The target was Transmembrane protein 256 from Gnathostomata.

Target sequence: MAAVVFRRVAGLSGALAVGLGAYGAHGFRRSDRDEYLKELFETANKYHFLHSLALLGVPHCRKPLLAGSLLTSGMVMFCGALYYQAVTGDPVFTRAAPFGGTMLIVGWAAMAL

Starting binder sequence: LSEEEKREFKEEIEDFLNNPEVQEELDAVEEFFAEEFGPEAGEEFRRSREELFSFLREVKKAL

Here is the predicted structure of the unmutated complex.
């Protein structure tokens, strides 16, 4: 059960990361937004893609439900906040990004132990 | 979530909370942040970590 869910989430999330990366390189990079916002988008996209790949490993760990939940939720919170700020300029959700990052770190610990 | 999945999730959380290596590894991460990025970065990680573990305990109780 957990293996199927996280494999599907990883696949869908990874496809979205590729599409957003193409948008970032082709559309967003050519906009007149500040360089900081362009860098935020690229950082969000990098973490989004890396953690989409990490979810493929979740079915092989001892705590797949915990690790998968923390990595998925942390990815949404961390990457979502950065993507939102990059696209809109509004940092309202970026205050939650440190908590999202902590969720990712703890999720990796759950995979390891 | 099915009842079996709730029980599995609860067991995963319990095992994680009771594993002293978890706290040791996260202490090392906190120390790394404090050394590389300054004491405020270490404190932010510690605070977020405490909030997350408190949340995990509440999730375990609800399962």
């Amino acid at each position: 059960m957990a293996a199927v869910v996280f494999r599907r989430v990883a696949g869908l999330s990874g496809a979205l990361a590729v599409g957003l990366g193409a948008y970032g390189a082709h559309g967003f990079r050519r906009s007149d937004r500040d360089e900081y916002l362009k860098e935020l988008f690229e950082t969000a996209n990098k973490y989004h893609f890396l953690h989409s790949l990490a979810l493929l490993g979740v079915p092989h760990c001892r705590k797949p439900l915990l690790a998968g939940s923390l990595l998925t939720s942390g990815m949404v919170m961390f990457c979502g906040a950065l993507y939102y700020q990059a696209v809109t300029g509004d940092p309202v959700f970026t205050r939650a990004a440190p908590f999202g990052g902590t969720m990712l770190i703890v999720g990796w610990a759950a995979m390891a132990l | 979530l099915s009842e079996e999945e709730k029980r599995e999730f609860k067991e995963e959380i319990e095992d994680f909370l009771n594993n002293p290596e978890v706290q040791e590894e996260l202490d090392a991460v906190e120390e790394f942040f404090a050394e590389e990025f300054g004491p405020e970065a270490g404190e932010e990680f510690r605070r977020s970590r405490e909030e997350l573990f408190s949340f995990l305990r509440e999730v375990k109780k609800a399962l």

Binding was never measured; all structures and effects described here were computed.

## Mutant 1: S48N

With S48N adopted in the starting binder, the target was predicted to be held more tightly. In the binder's third helix, S48 had touched target T102, whereas N48 also reached target F99. The longer amide side chain probably spanned the gap better while still suiting the polar threonine. This mutant became the baseline.

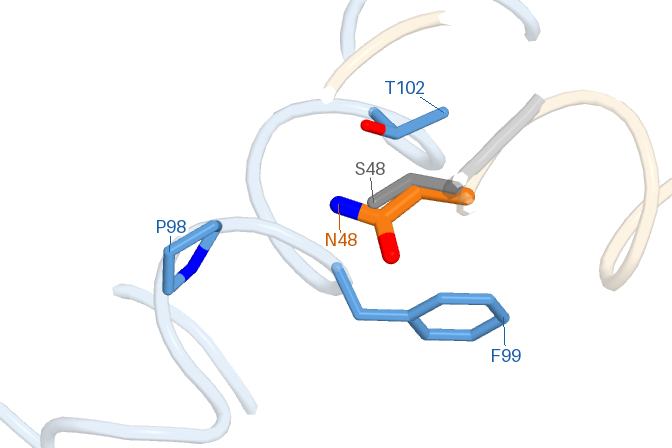
S48N beside target P98, F99 and T102, with the old side chain gray, the new one orange and target residues blue. Dashes in these pictures mark polar contacts in a single prediction; the text counts only contacts that most of the models share.

## Mutant 2: E12I, F16I

When E12I and F16I were introduced, predicted binding declined sharply, and the binder could not be placed reliably. In its first helix, E12 had hydrogen-bonded to the backbone of target L65 and L66, while F16 lay against target K63, L66, V106, A109 and A110. Isoleucine has neither the hydrogen-bonding group nor the broad ring, so either loss could have mattered. The baseline was kept.

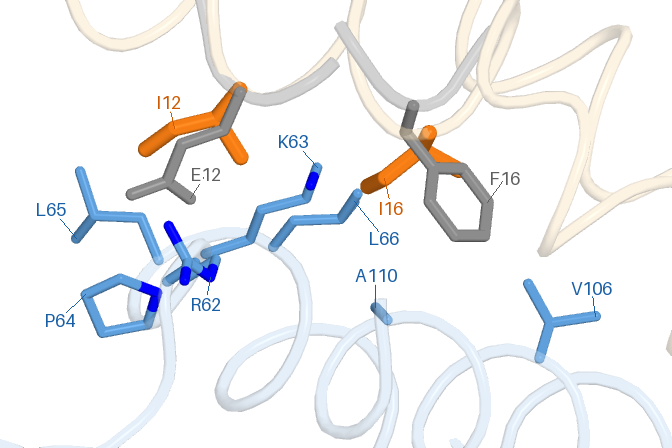
E12I and F16I overlaid on the earlier pose, near target K63, L65, L66 and V106.

## Mutant 3: N19H, L26H, L52K

N19H, L26H and L52K greatly weakened modelled binding, leaving no dependable pose, and were discarded. Binder loop residue N19 had only grazed target L113, and L26, in the second helix, had met target V106. L52, in the third, had nestled among target L70, F99, M103 and V106. A charge in that nonpolar patch was a plausible cause, though it was not tested alone.

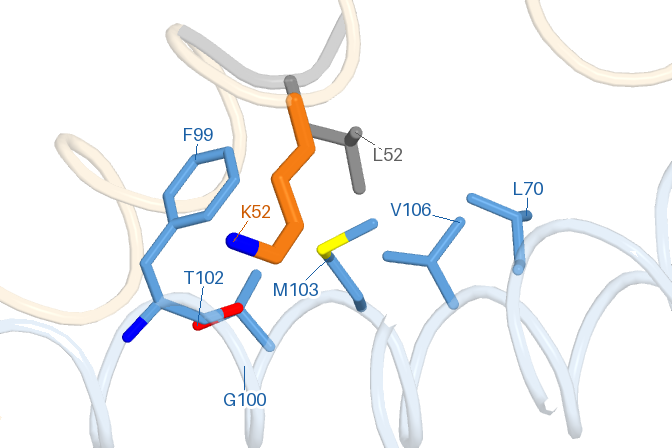
L52K superimposed on the earlier pose, among target L70, F99, M103 and V106.

## Mutant 4: E21Y, E44N, E51P

Were E21Y, E44N and E51P adopted, the model indicated, the target would be held far more weakly. The binder's contacts from position 21 (second helix) to target L113, and from 44 and 51 (third helix) to target P98 and F99, faded or vanished. Binder E25 gained target A109, but binder L52 and F53 lost target L70 and V106, respectively. Proline may have distorted the third helix. The mutations were dropped.

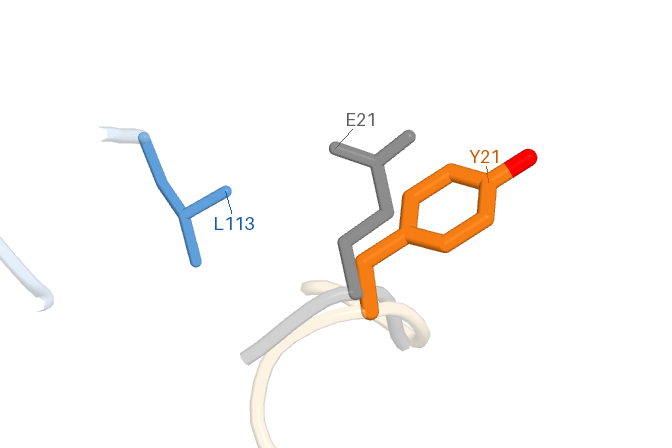
E21Y beside target L113.

## Mutant 5: F45V

When F45V entered the baseline's third helix, computed binding declined. F45 had covered target T102 and I105, whereas valine, presumably too short, only brushed T102. A new hydrogen bond from binder N48 to target T102 and a contact between binder L56 and target L66 evidently did not compensate. F45 was retained.

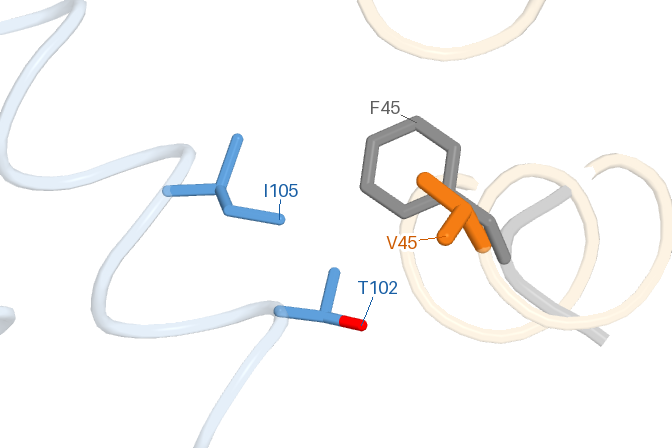
F45V beside target T102 and I105.

## Mutant 6: N48R, L52Q

N48R and L52Q severely weakened predicted binding, and the binder's placement became uncertain. Arginine put a long, charged side chain where N48 had met target F99 and T102, and glutamine put a polar amide in the hydrophobic site of binder L52. Either could have disturbed the seating of the third helix, and neither was kept.

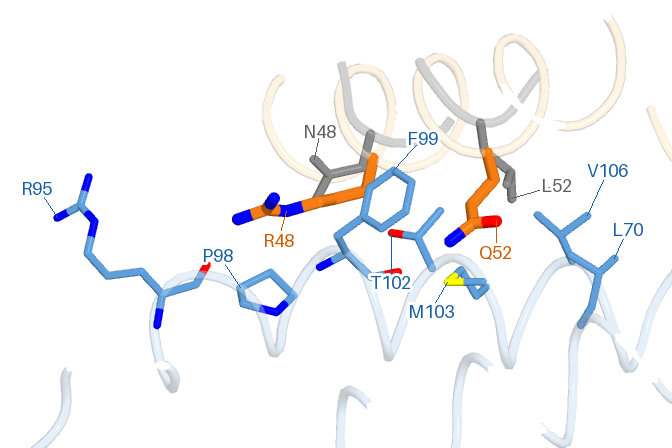
L52Q and N48R overlaid on the earlier pose, near target L70, F99, T102 and M103.

## Mutant 7: F9Y, E12M, F45L

With F9Y, E12M and F45L, the target was expected to be held much more weakly, and no credible pose emerged. Tyrosine added a hydroxyl where F9, in the first helix, had rested against target L65 and L66. Methionine could not reproduce the backbone hydrogen bonding of binder E12, and leucine offered less surface toward target T102 and I105. These effects could not be separated, and the baseline stood.

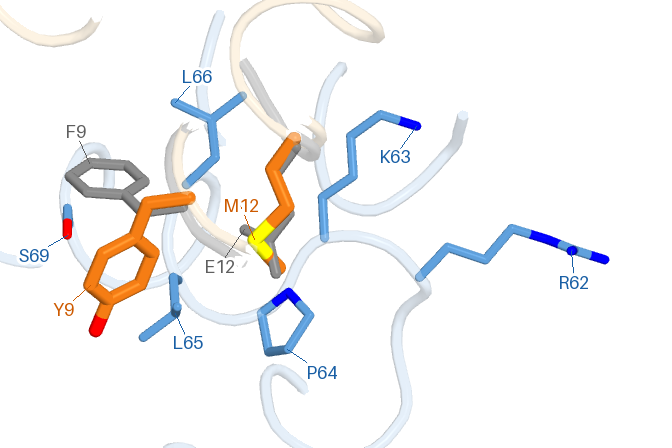
E12M and F9Y placed on the earlier pose, near target K63, L65 and L66.

## Mutant 8: F45L, R49H, L52I

When F45L, R49H and L52I were introduced into the third helix, modelled binding declined. Binder L45 lost target I105, H49 sat more closely against target T102, and I52 gained T102 but lost target L70. Binder N48 and L56 made the same gains as with F45V, while binder L26, F33 and E44 lost target V106, I105 and P98, respectively. The altered shapes appeared to shift the binder into a poorer fit, and the mutant was set aside.

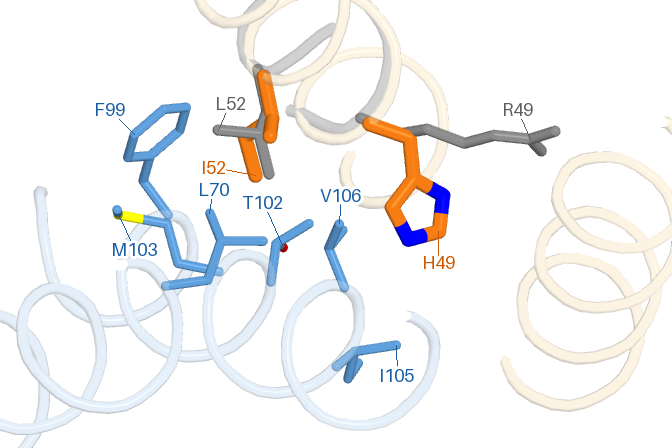
L52I and R49H near target L70, F99, T102 and V106.

## Mutant 9: L26R, E44L

L26R and E44L markedly weakened computed binding, gave no reliable complex and were not retained. Binder L26 had touched target V106, and binder E44 target P98. Leucine seemed chemically compatible with a proline neighbour, making the charge next to nonpolar V106 the likelier, though unproven, cause.

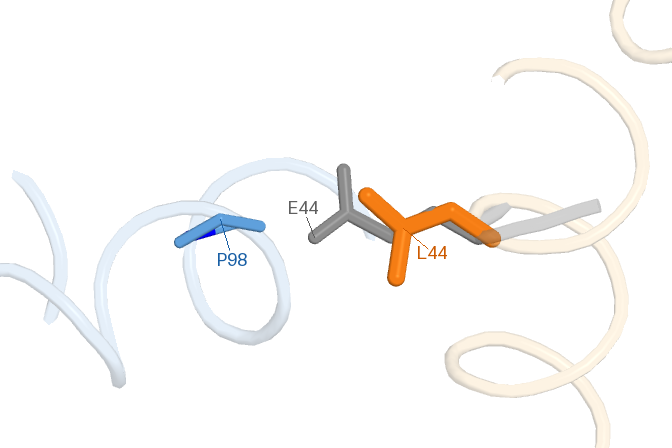
E44L overlaid on the earlier pose, beside target P98.

## Mutant 10: E12V

If E12V were adopted, the prediction was a far weaker hold on the target, with no well-defined pose. Binder E12 had lain against target K63 and L65 and hydrogen-bonded to the backbone of L65 and L66. A carboxylate is well suited to the exposed amide groups at the start of a helix, and valine cannot accept such bonds. This single mutation showed how strongly the modelled interface depended on E12, which was kept.

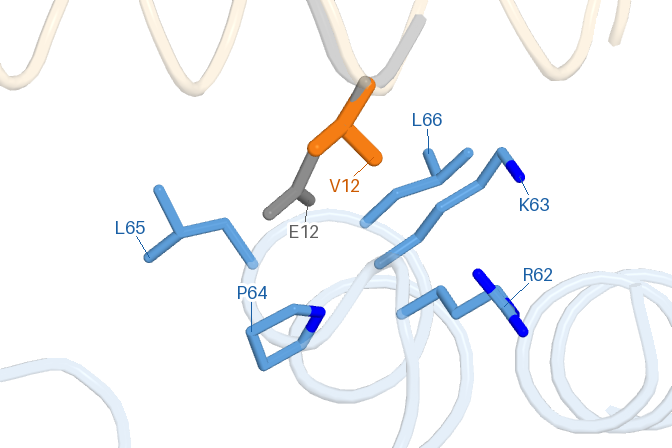
E12V superimposed on the earlier pose, near target K63, L65 and L66.

## Mutant 11: E8F, L26H, N48M

When E8F, L26H and N48M were combined, predicted binding fell steeply and the pose was unresolved. E8, in the first helix, had only skimmed target L65. Histidine brought a polar ring toward target V106, and methionine removed the amide beside target F99 and T102. L26H was shared with mutant 3, raising suspicion without isolating it. The baseline was unchanged.

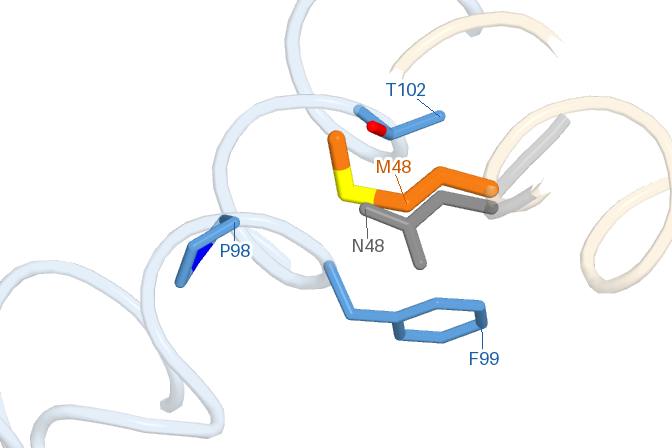
N48M placed on the earlier pose, near target P98, F99 and T102.

## Mutant 12: E8Q

E8Q had essentially no effect on modelled binding. The neutral glutamine settled against target L65, which the glutamate had hardly reached, but this peripheral contact apparently added little. The mutation was not adopted here.

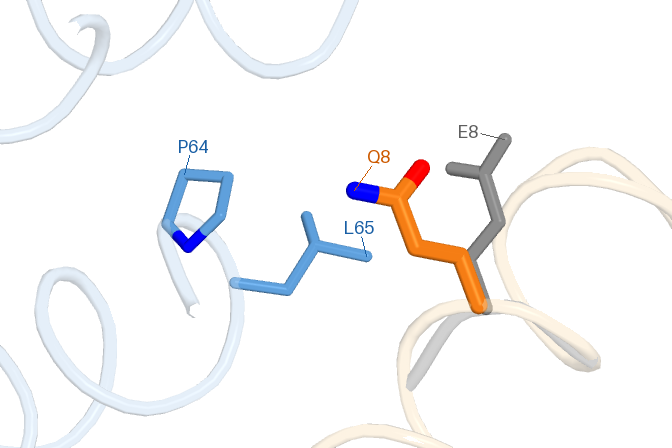
E8Q beside target P64 and L65.

## Mutant 13: F9N, E12Y, E21M

With F9N, E12Y and E21M in place, the target was predicted to be held far more weakly, and the binder had no trustworthy position. Asparagine removed the ring against target L65 and L66, tyrosine displaced the carboxylate bonded to their backbone, and methionine changed the contact with target L113. Given the E12V result, losing E12 might have sufficed. None was carried forward.

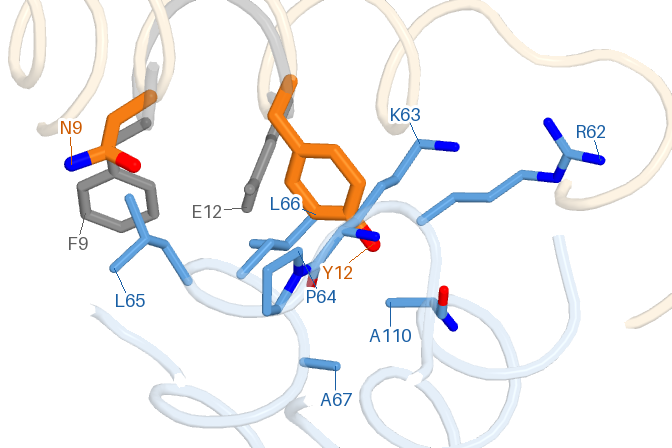
E12Y and F9N overlaid on the earlier pose, near target K63, L65 and L66.

## Mutant 14: E5F, E12Y, E21I

When E5F, E12Y and E21I were introduced, computed binding dropped heavily, without a convincing pose. E5, early in the first helix, had made only glancing contact with target M1 and L65, and binder E21 had met target L113. Loss of the E12 hydrogen bonding was again the simplest explanation. The baseline remained.

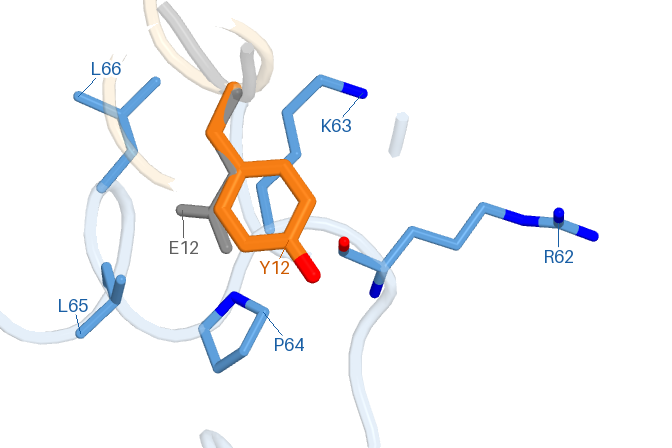
E12Y superimposed on the earlier pose, near target K63, L65 and L66.

## Mutant 15: E21L, E51L

E21L and E51L left predicted binding about the same and were not adopted. The leucines preserved the glutamates' contacts, position 21 with target L113 and position 51 with target F99. These sites seemed to need neither a negative charge nor a more hydrophobic side chain.

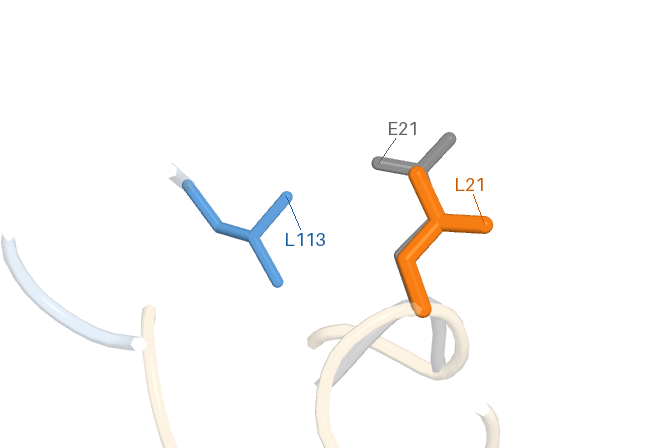
E21L beside target L113.

## Mutant 16: E21R, E44M

Were E21R and E44M adopted, the target would be held more tightly, according to the model. Binder R21 still met target L113, and M44 still met target P98, so the contacts did not explain the gain. Methionine may have suited the proline ring, or arginine the target's nearby C-terminal carboxylate, but neither was tested alone. This mutant became the baseline.

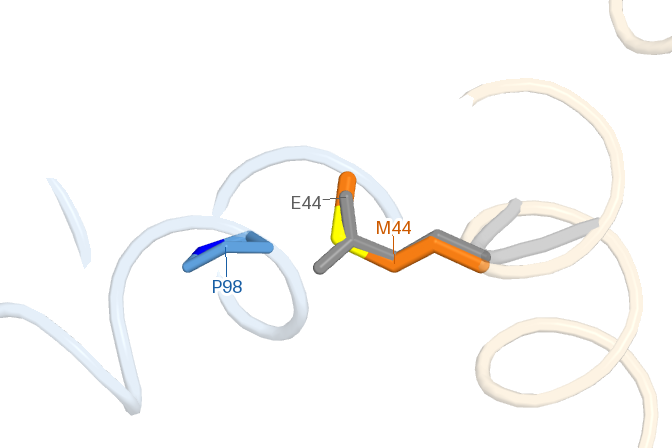
E44M beside target P98.

## Mutant 17: K6R, E8Q, F37Y

When K6R, E8Q and F37Y were added, modelled binding improved. Binder Q8 again closed onto target L65, while positions 6 (first helix) and 37 (second helix) had no lasting target contact before or after. Because E8Q alone had been neutral in the earlier baseline, the source of the gain was unclear. All three were carried forward.

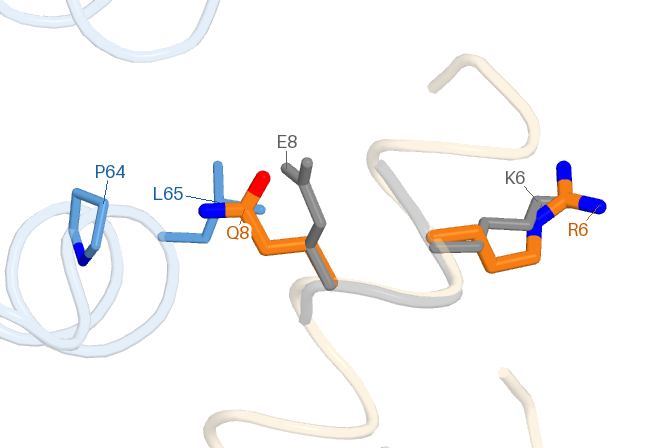
E8Q and K6R, shown with target P64 and L65.

## Mutant 18: V22A

V22A weakened predicted binding. In the second helix, V22 had rested against target L113, which the smaller alanine scarcely reached. Binder F16 gained L113 and binder L56 gained target L66, but binder F53 lost target V106, suggesting a less favorable fit. V22 was retained.

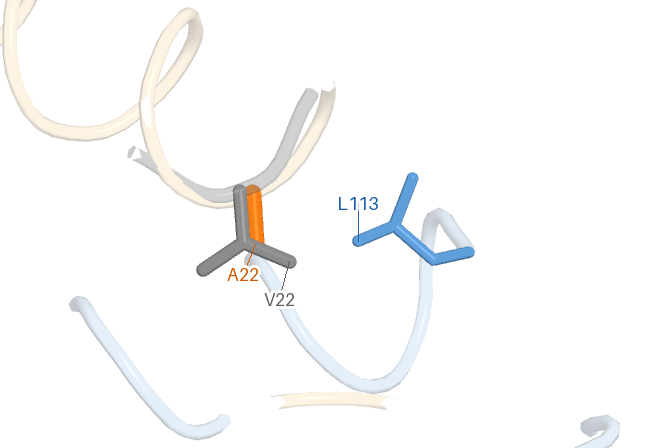
V22A beside target L113.

## Final design and target preferences

The best design was mutant 17, carrying K6R, E8Q, E21R, F37Y, E44M and S48N. It was predicted to bind far better than the starting binder, with a confidently modelled interface.

Final binder sequence: LSEEERRQFKEEIEDFLNNPRVQEELDAVEEFFAEEYGPEAGEMFRRNREELFSFLREVKKAL

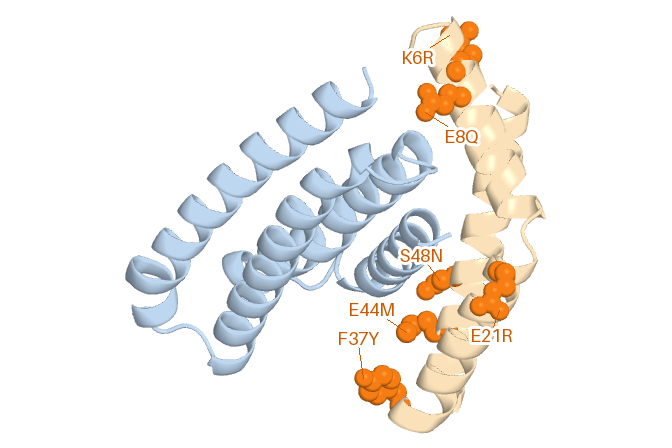
The final complex, with the target pale blue, the binder pale orange and side chains that differ from the start as orange spheres.

The predictions favored a largely hydrophobic binder face with a polar anchor. That anchor was E12, hydrogen-bonded to the backbone of target L65 and L66; every mutant lacking it fared far worse. Nearby, binder D15 formed a salt bridge with target K63 in the final model.

Single mutations supported a large aromatic at binder position 45, against target T102 and I105; valine over alanine at 22, against target L113; and asparagine over serine at 48, beside target F99 and T102. Combined mutations suggested keeping binder F9 and F16 around target L66, L26 against target V106, and L52 in the patch formed by target L70, F99, M103 and V106. Binder V29, F33 and F53 completed the nonpolar cover over target I105 and V106.

Binder positions 8, 21, 44 and 51 tolerated some change, with R21 and M44 favored as a pair. The predictions argued against replacing E12 or shrinking V22 or F45 and, less conclusively, against polar or charged side chains at 26 and 52 or proline within the third helix.